Designing a minibinder against a biotin carboxyl carrier protein

How does a small protein hold a surface where greasy and charged groups sit side by side? This site on the biotin carboxyl carrier protein of acetyl-CoA carboxylase, from a Planctomycetota bacterium, places a methionine beside a lysine in a short loop, with aromatic and acidic patches nearby. A binder has to cover the nonpolar atoms while leaving the charges with water or a partner.

Target sequence: MGTGVEGLCQCAAQAGRFYRRPEPQAPTYVQEGDEVQAGRTIGLIEVMKTFTPIRYEPGNHLPNPARIVRFFVDDGGDVEEGQALVEVQPLEAERGT

Starting binder, 91 residues: HNFSRSRLAYRRIDMKELSKPKRRFVKLIKKILRAGRRSPELKRRVKKIIRLFDKEVDENPDDIDKAKDLFFERNRREIKRLLREYRKVLQ

Folding the sequences together gives this model.
Amino acid sequence: MGTGVEGLCQCAAQAGRFYRRPEPQAPTYVQEGDEVQAGRTIGLIEVMKTFTPIRYEPGNHLPNPARIVRFFVDDGGDVEEGQALVEVQPLEAERGT
Amino acid sequence: HNFSRSRLAYRRIDMKELSKPKRRFVKLIKKILRAGRRSPELKRRVKKIIRLFDKEVDENPDDIDKAKDLFFERNRREIKRLLREYRKVLQ
């Protein structure tokens, strides 16, 4: 995936309406600061009222495991294929801050 | 505030629970969306079809089968135009 935005990003694999949670009153699947591994559900994509899970898919270009830095899209936001969804960063051994 | 709403617009349709013809149409629309990356006209048409479908469902929240039937009845020409444009992109 391209990194035309700052940092390392997973981009939308398809266009649709993005959601960070399984339903309107539920907690988000993941939060900023969380550690994620490949396969962890991070959101949903809606097309024609049909919802598909979006999982963290680092491929060859993103870290695994990773830490969620921020999401670029709010609940109910429309996304295009290739649009950045979430920024991540590598997990690093903490040496003190 | 968004999370206090109990609306039919938040209803979800699990792909596994759709009738066979509806699953086929949803899968076709997803294929057309992907093909639209290379064709702005196809992209516009498929997004229009999605909006028209979503509107019909939103206007008929208690009867999804009715909404589906109305969508196909009301949008035959636009669906045909979409499919014609898709066939051009496949060639």

All structures and binding changes here are computed predictions, not laboratory measurements. Every swap is in the binder, and each round is built on and compared with the best design so far.

Round 1 is L33M+R34Y+K43R. In helix 1, Leu33 rests on target Val47, while Arg34 hydrogen-bonds to the target's Ala13 backbone and pairs with its Glu81. In helix 2, Lys43 pairs with target Glu80. Predicted affinity falls. The variant cannot be placed reliably, so the missing charge opposite Glu81 is only one possible cause.

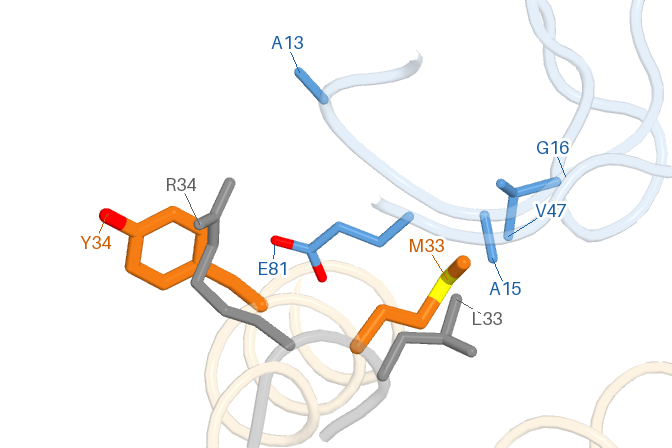
L33M+R34Y near target Ala13, Val47 and Glu81, with old side chains gray, new ones orange and target residues blue. Throughout, dashed lines are the polar contacts of just the one model drawn; a bond that most other predictions lack is treated as absent in the text.

Round 2, F25P+F53T, replaces rings in helices 1 and 2 that both lie against target Met48. Predicted affinity falls sharply, and no trustworthy arrangement emerges. Uncovering the methionine could be responsible, as could proline disrupting helix 1.

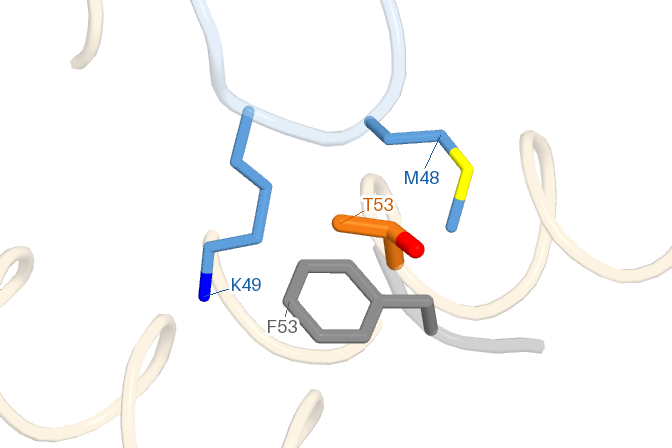
F53T beside target Met48 and Lys49.

Round 3 tries S4G+D54N. Loop residue Ser4 has no lasting target contact, and Asp54 in helix 2 leans on target Lys49. Predicted affinity holds about level. Asn54 keeps that contact, suggesting the charge is dispensable here.

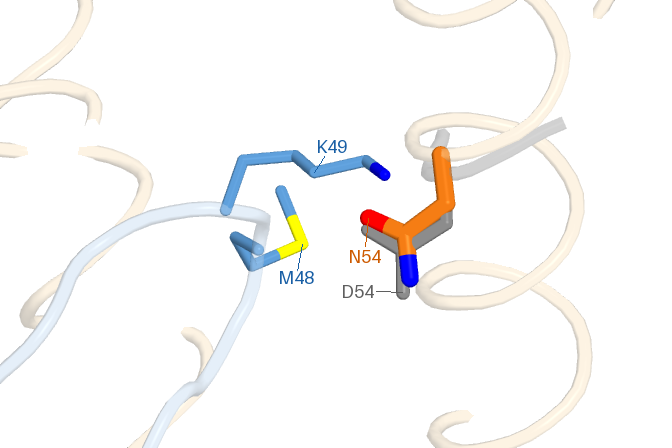
D54N beside target Met48 and Lys49.

In round 4, M15P changes a loop residue resting on target Thr50. Predicted affinity hardly moves. Pro15 only grazes the threonine, while binder Arg34 settles against target Glu81, perhaps compensating. The starting design remains the best design so far.

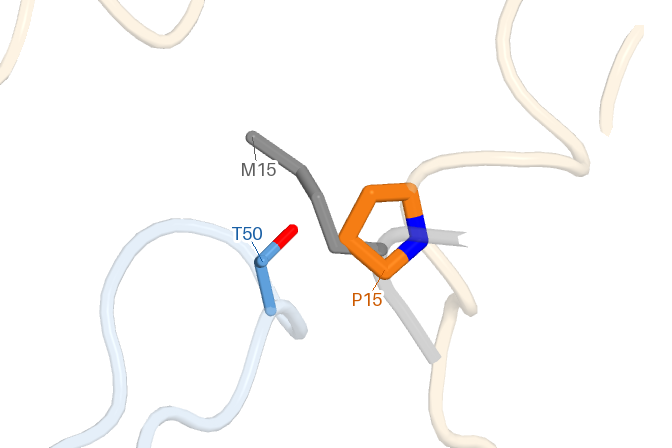
M15P next to target Thr50.

Round 5 makes G36A+K68Y, in helices 1 and 3, where neither original residue consistently reaches the target. Predicted affinity rises, and both swaps carry forward. Tyr68 lies against target Met48 and hydrogen-bonds to its backbone. Binder Phe53 also gains target Lys49, while binder Ile50 leaves the methionine. Tyrosine plausibly suits this loop by offering both a nonpolar face and a hydroxyl. Ala36 makes no steady contact but may stabilize its helix, so the credit cannot be assigned.

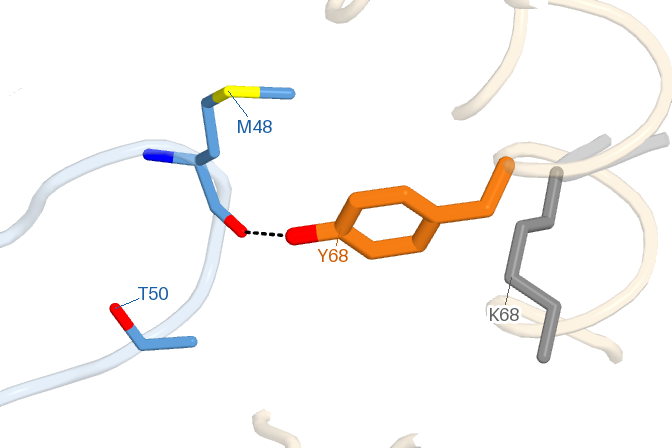
K68Y with target Met48 and Thr50.

Round 6, S4A, removes the hydroxyl from a loop serine with no regular target partner. Predicted affinity is essentially unchanged. Alanine finds no partner either and is not kept.

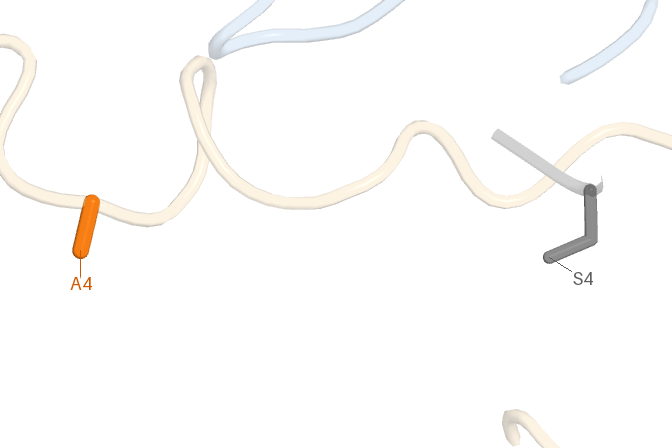
S4A, with the old binder overlaid on the new pose and no target residue close enough to draw.

Round 7 combines F25L+K30R+R34Y in helix 1, where the old residues touch target Met48, Val47 and Glu81, respectively. The result is a steep fall in predicted affinity. Each replacement keeps its neighbor, and Arg30 adds a hydrogen bond to target Thr52, but Tyr34 cannot form the salt bridge to Glu81. That loss, or leucine's smaller surface, may matter more than simply staying in contact.

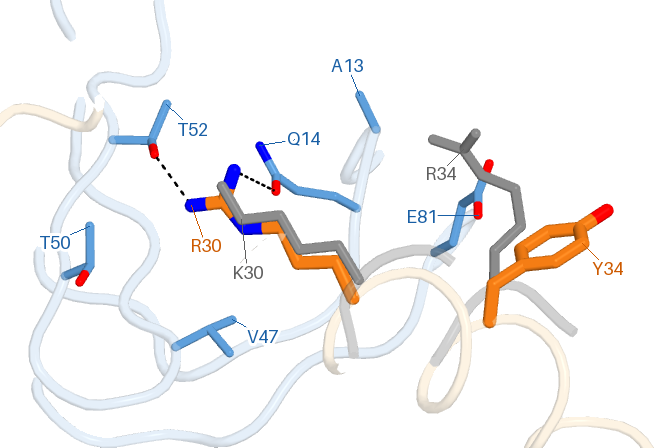
K30R+R34Y near target Val47, Thr52 and Glu81.

Round 8 is I79R, at a helix 3 position with no steady target contact. Predicted affinity rises, making this the best design so far. Arg79 also stays off the target, so contacts do not explain the gain.

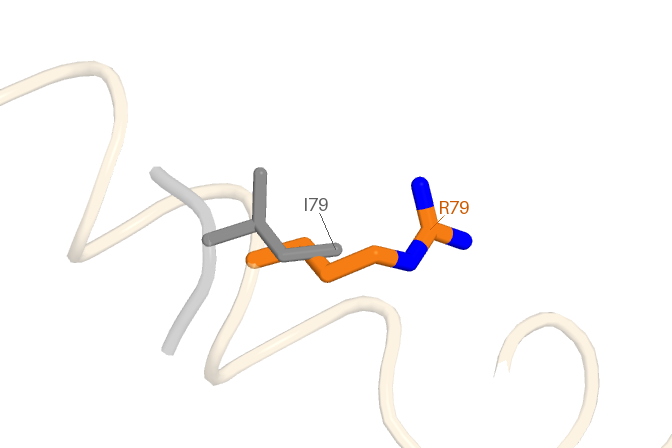
I79R, with no target residue near enough to show.

Round 9 tests V26E+F53Y. Val26 in helix 1 touches target Thr50, and Phe53 spans target Met48 and Lys49. Predicted affinity falls a long way. Glu26 still meets the threonine, but Tyr53 keeps only the methionine, and binder Tyr68 loses its hold there. New salt bridges, from binder Lys47 to target Glu80 and binder Asp58 to target Lys49, apparently cannot compensate. Either swap may bring too much polarity to a greasy patch.

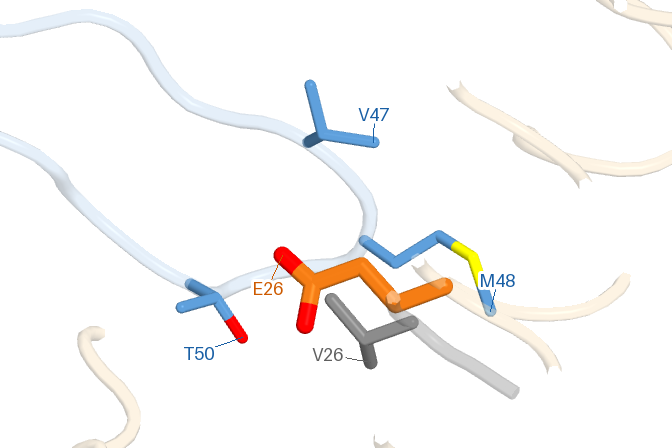
V26E among target Val47, Met48 and Thr50.

In round 10, R12L replaces a loop arginine that hydrogen-bonds to the target's Pro22 backbone and lies on its Phe51. Predicted affinity stays about the same, and the swap is dropped. Leu12 contacts target Glu46, Lys49 and Phe51, binder Ile13 gains a backbone hydrogen bond with that phenylalanine, and binder Leu18 reaches target Thr50. This looks like an even trade.

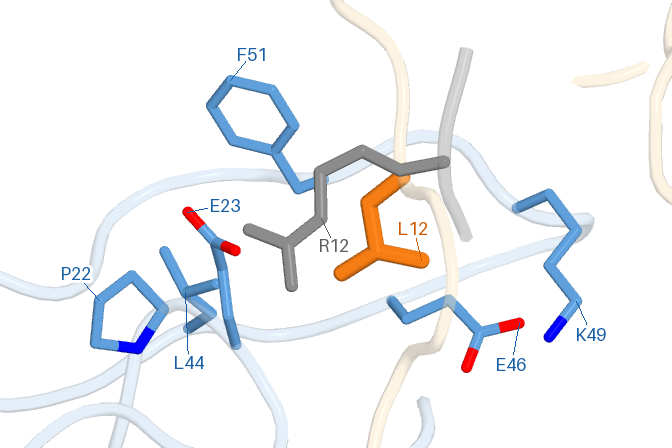
R12L near target Pro22, Glu46, Lys49 and Phe51.

Round 11 is L33A+R34M+V57A. Leu33 covers target Ala15 and Val47, Arg34 pairs with target Glu81, and Val57 in helix 2 meets target Lys49. Predicted affinity falls heavily. Ala57 keeps its contact, but Ala33 and Met34 only skim the surface, and binder Ile13 loses its backbone hydrogen bond to the lysine. Lost bulk and lost charge may both contribute.

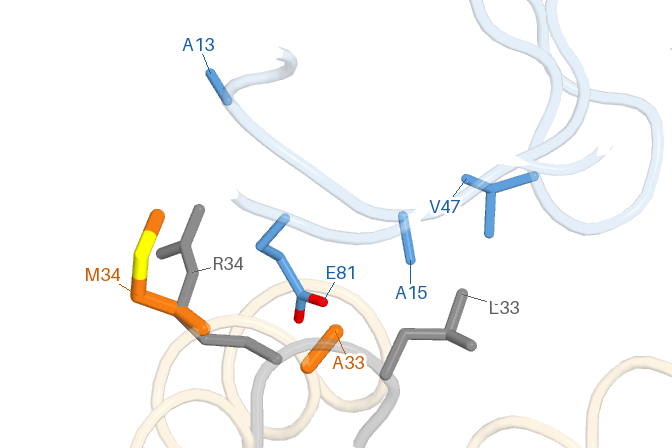
L33A+R34M near target Ala13, Ala15, Val47 and Glu81.

Round 12 brings R7L+I13Q+L33Y. In the binder's loop, Arg7 brushes target Gln25, and Ile13 holds target Lys49 through packing and a backbone hydrogen bond. Leu33 sits on target Ala15 and Val47. A large fall in predicted affinity follows. With no dependable model of the complex, crowding by Tyr33 is only a guess.

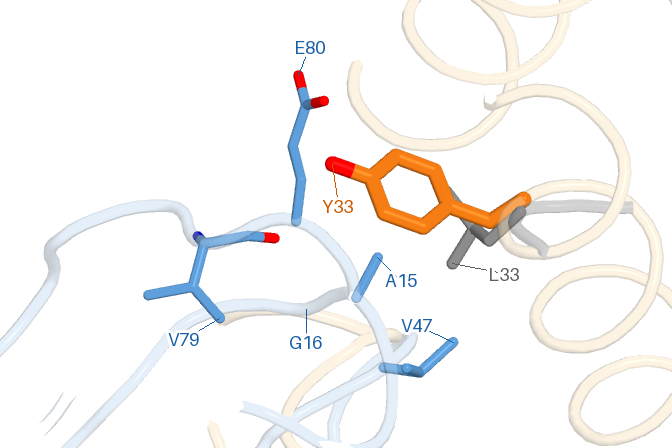
L33Y overlaid on the earlier design's pose, near target Ala15, Val47 and Glu80.

Round 13 takes F53Y alone, adding a hydroxyl to the ring that spans target Met48 and Lys49. Predicted affinity falls sharply. As in round 9, Tyr53 loses the lysine and binder Tyr68 loses its hydrogen bond. Helix 2 gains other contacts, but binder Tyr10 leaves target Tyr19 and Pro24. This swap is harmful by itself, probably because accommodating the hydroxyl shifts the binder.

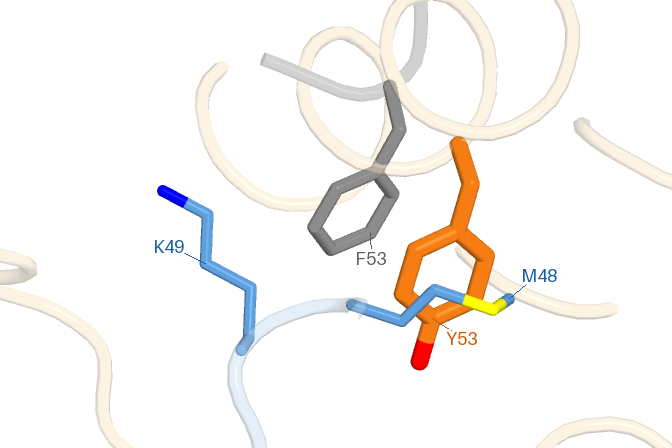
F53Y beside target Met48 and Lys49.

Round 14 makes R11K+M15F+K55R. Loop residue Arg11 grazes target Lys49 and Phe51, Met15 rests on target Thr50, and Lys55 in helix 2 has no steady target partner. Predicted affinity rises, and all three swaps are kept. Their contacts stay much the same, while binder Val26 gains target Met48 and binder Leu33 loses target Val47. A rigid ring at position 15 might cover the threonine better than methionine or proline, but no variant isolates that swap.

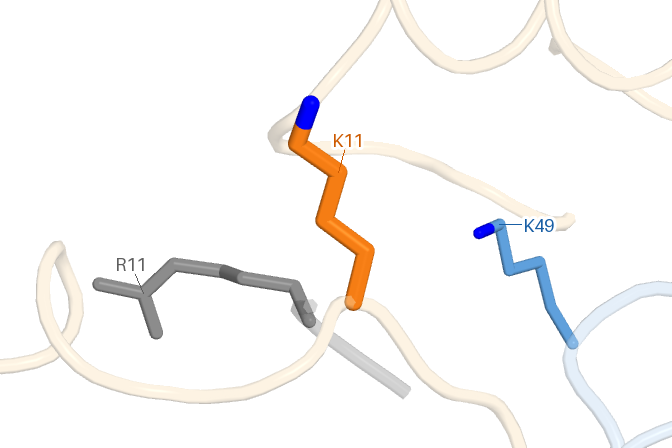
R11K next to target Lys49.

Round 15 is F3L+I13L+F71L. Loop residue Phe3 now lacks a stable target contact, Ile13 bonds backbone to backbone with target Lys49, and Phe71 in helix 3 brushes target Met48. Predicted affinity falls. The leucines preserve this pattern, and binder Ala9 gains a hydrogen bond to the lysine. However, binder Tyr10 and Arg37 lose hydrogen bonds to target Glu23 and Glu81, respectively, and binder Val26 leaves the methionine. The cost may therefore be indirect.

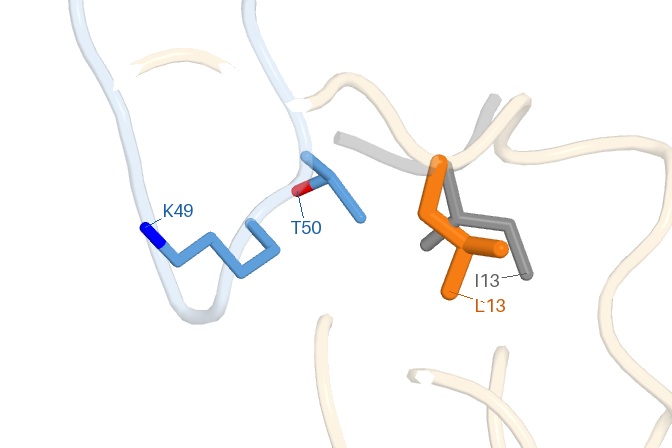
I13L beside target Lys49 and Thr50.

Round 16 tries I13S+K47Y, changing the residue bonded to the target's Lys49 backbone and a helix 2 lysine that skims target Asp78. Predicted affinity falls steeply. Tyr47 only grazes the target, and Ser13 disengages. Binder Tyr10 rearranges its contacts, and binder Arg12 leaves target Phe51. Serine has the same backbone atoms as isoleucine, so the larger, branched side chain may help position the loop.

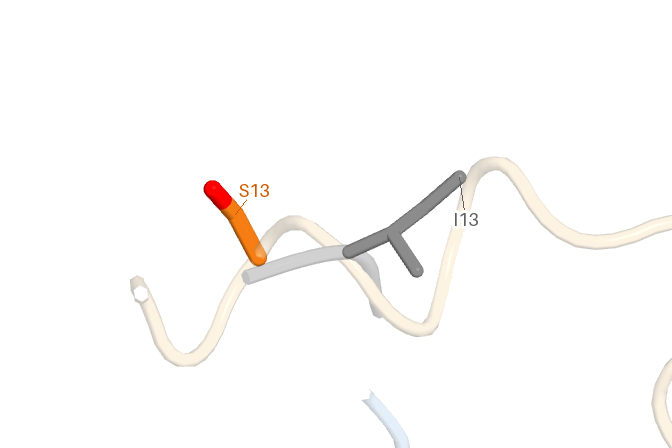
I13S, with the old binder overlaid on the new pose and no target residue within drawing range.

The best design overall comes from round 14 and carries R11K+M15F+G36A+K55R+K68Y+I79R. Its predicted affinity is far above that of the start, and its interface is modelled with confidence.

Final sequence: HNFSRSRLAYKRIDFKELSKPKRRFVKLIKKILRAARRSPELKRRVKKIIRLFDREVDENPDDIDKAYDLFFERNRRERKRLLREYRKVLQ

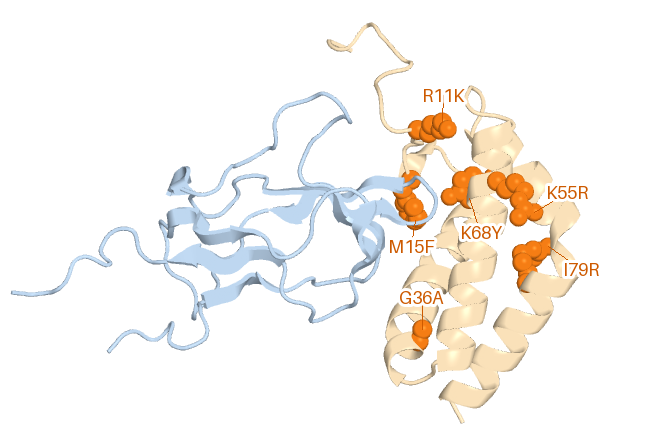
The final complex, with the target pale blue, the binder pale orange and side chains that differ from the start as orange spheres.

The predictions favor a largely nonpolar enclosure for target Met48, built from binder Phe25, Val26, Ile29, Phe53 and Tyr68, with the tyrosine also bonding to the target's backbone. Binder Phe53, Val57 and Ile64 flank target Lys49. In the binder's loop, they favor aromatic Tyr10 across the target's Tyr19 to Pro24 stretch, Ile13 at the lysine's backbone, and Phe15 on target Thr50, while position 12 accepts arginine or leucine. Near target Glu80 and Glu81, they favor keeping the binder's Leu33 and its positive Arg34, Arg37 and Lys43.

The clearest thing to avoid is tyrosine at binder position 53. Replacing binder Ile13, Phe25, Leu33 or Arg34, or putting an acid at position 26, also accompanies lower predicted affinity, although those warnings rest on combined swaps.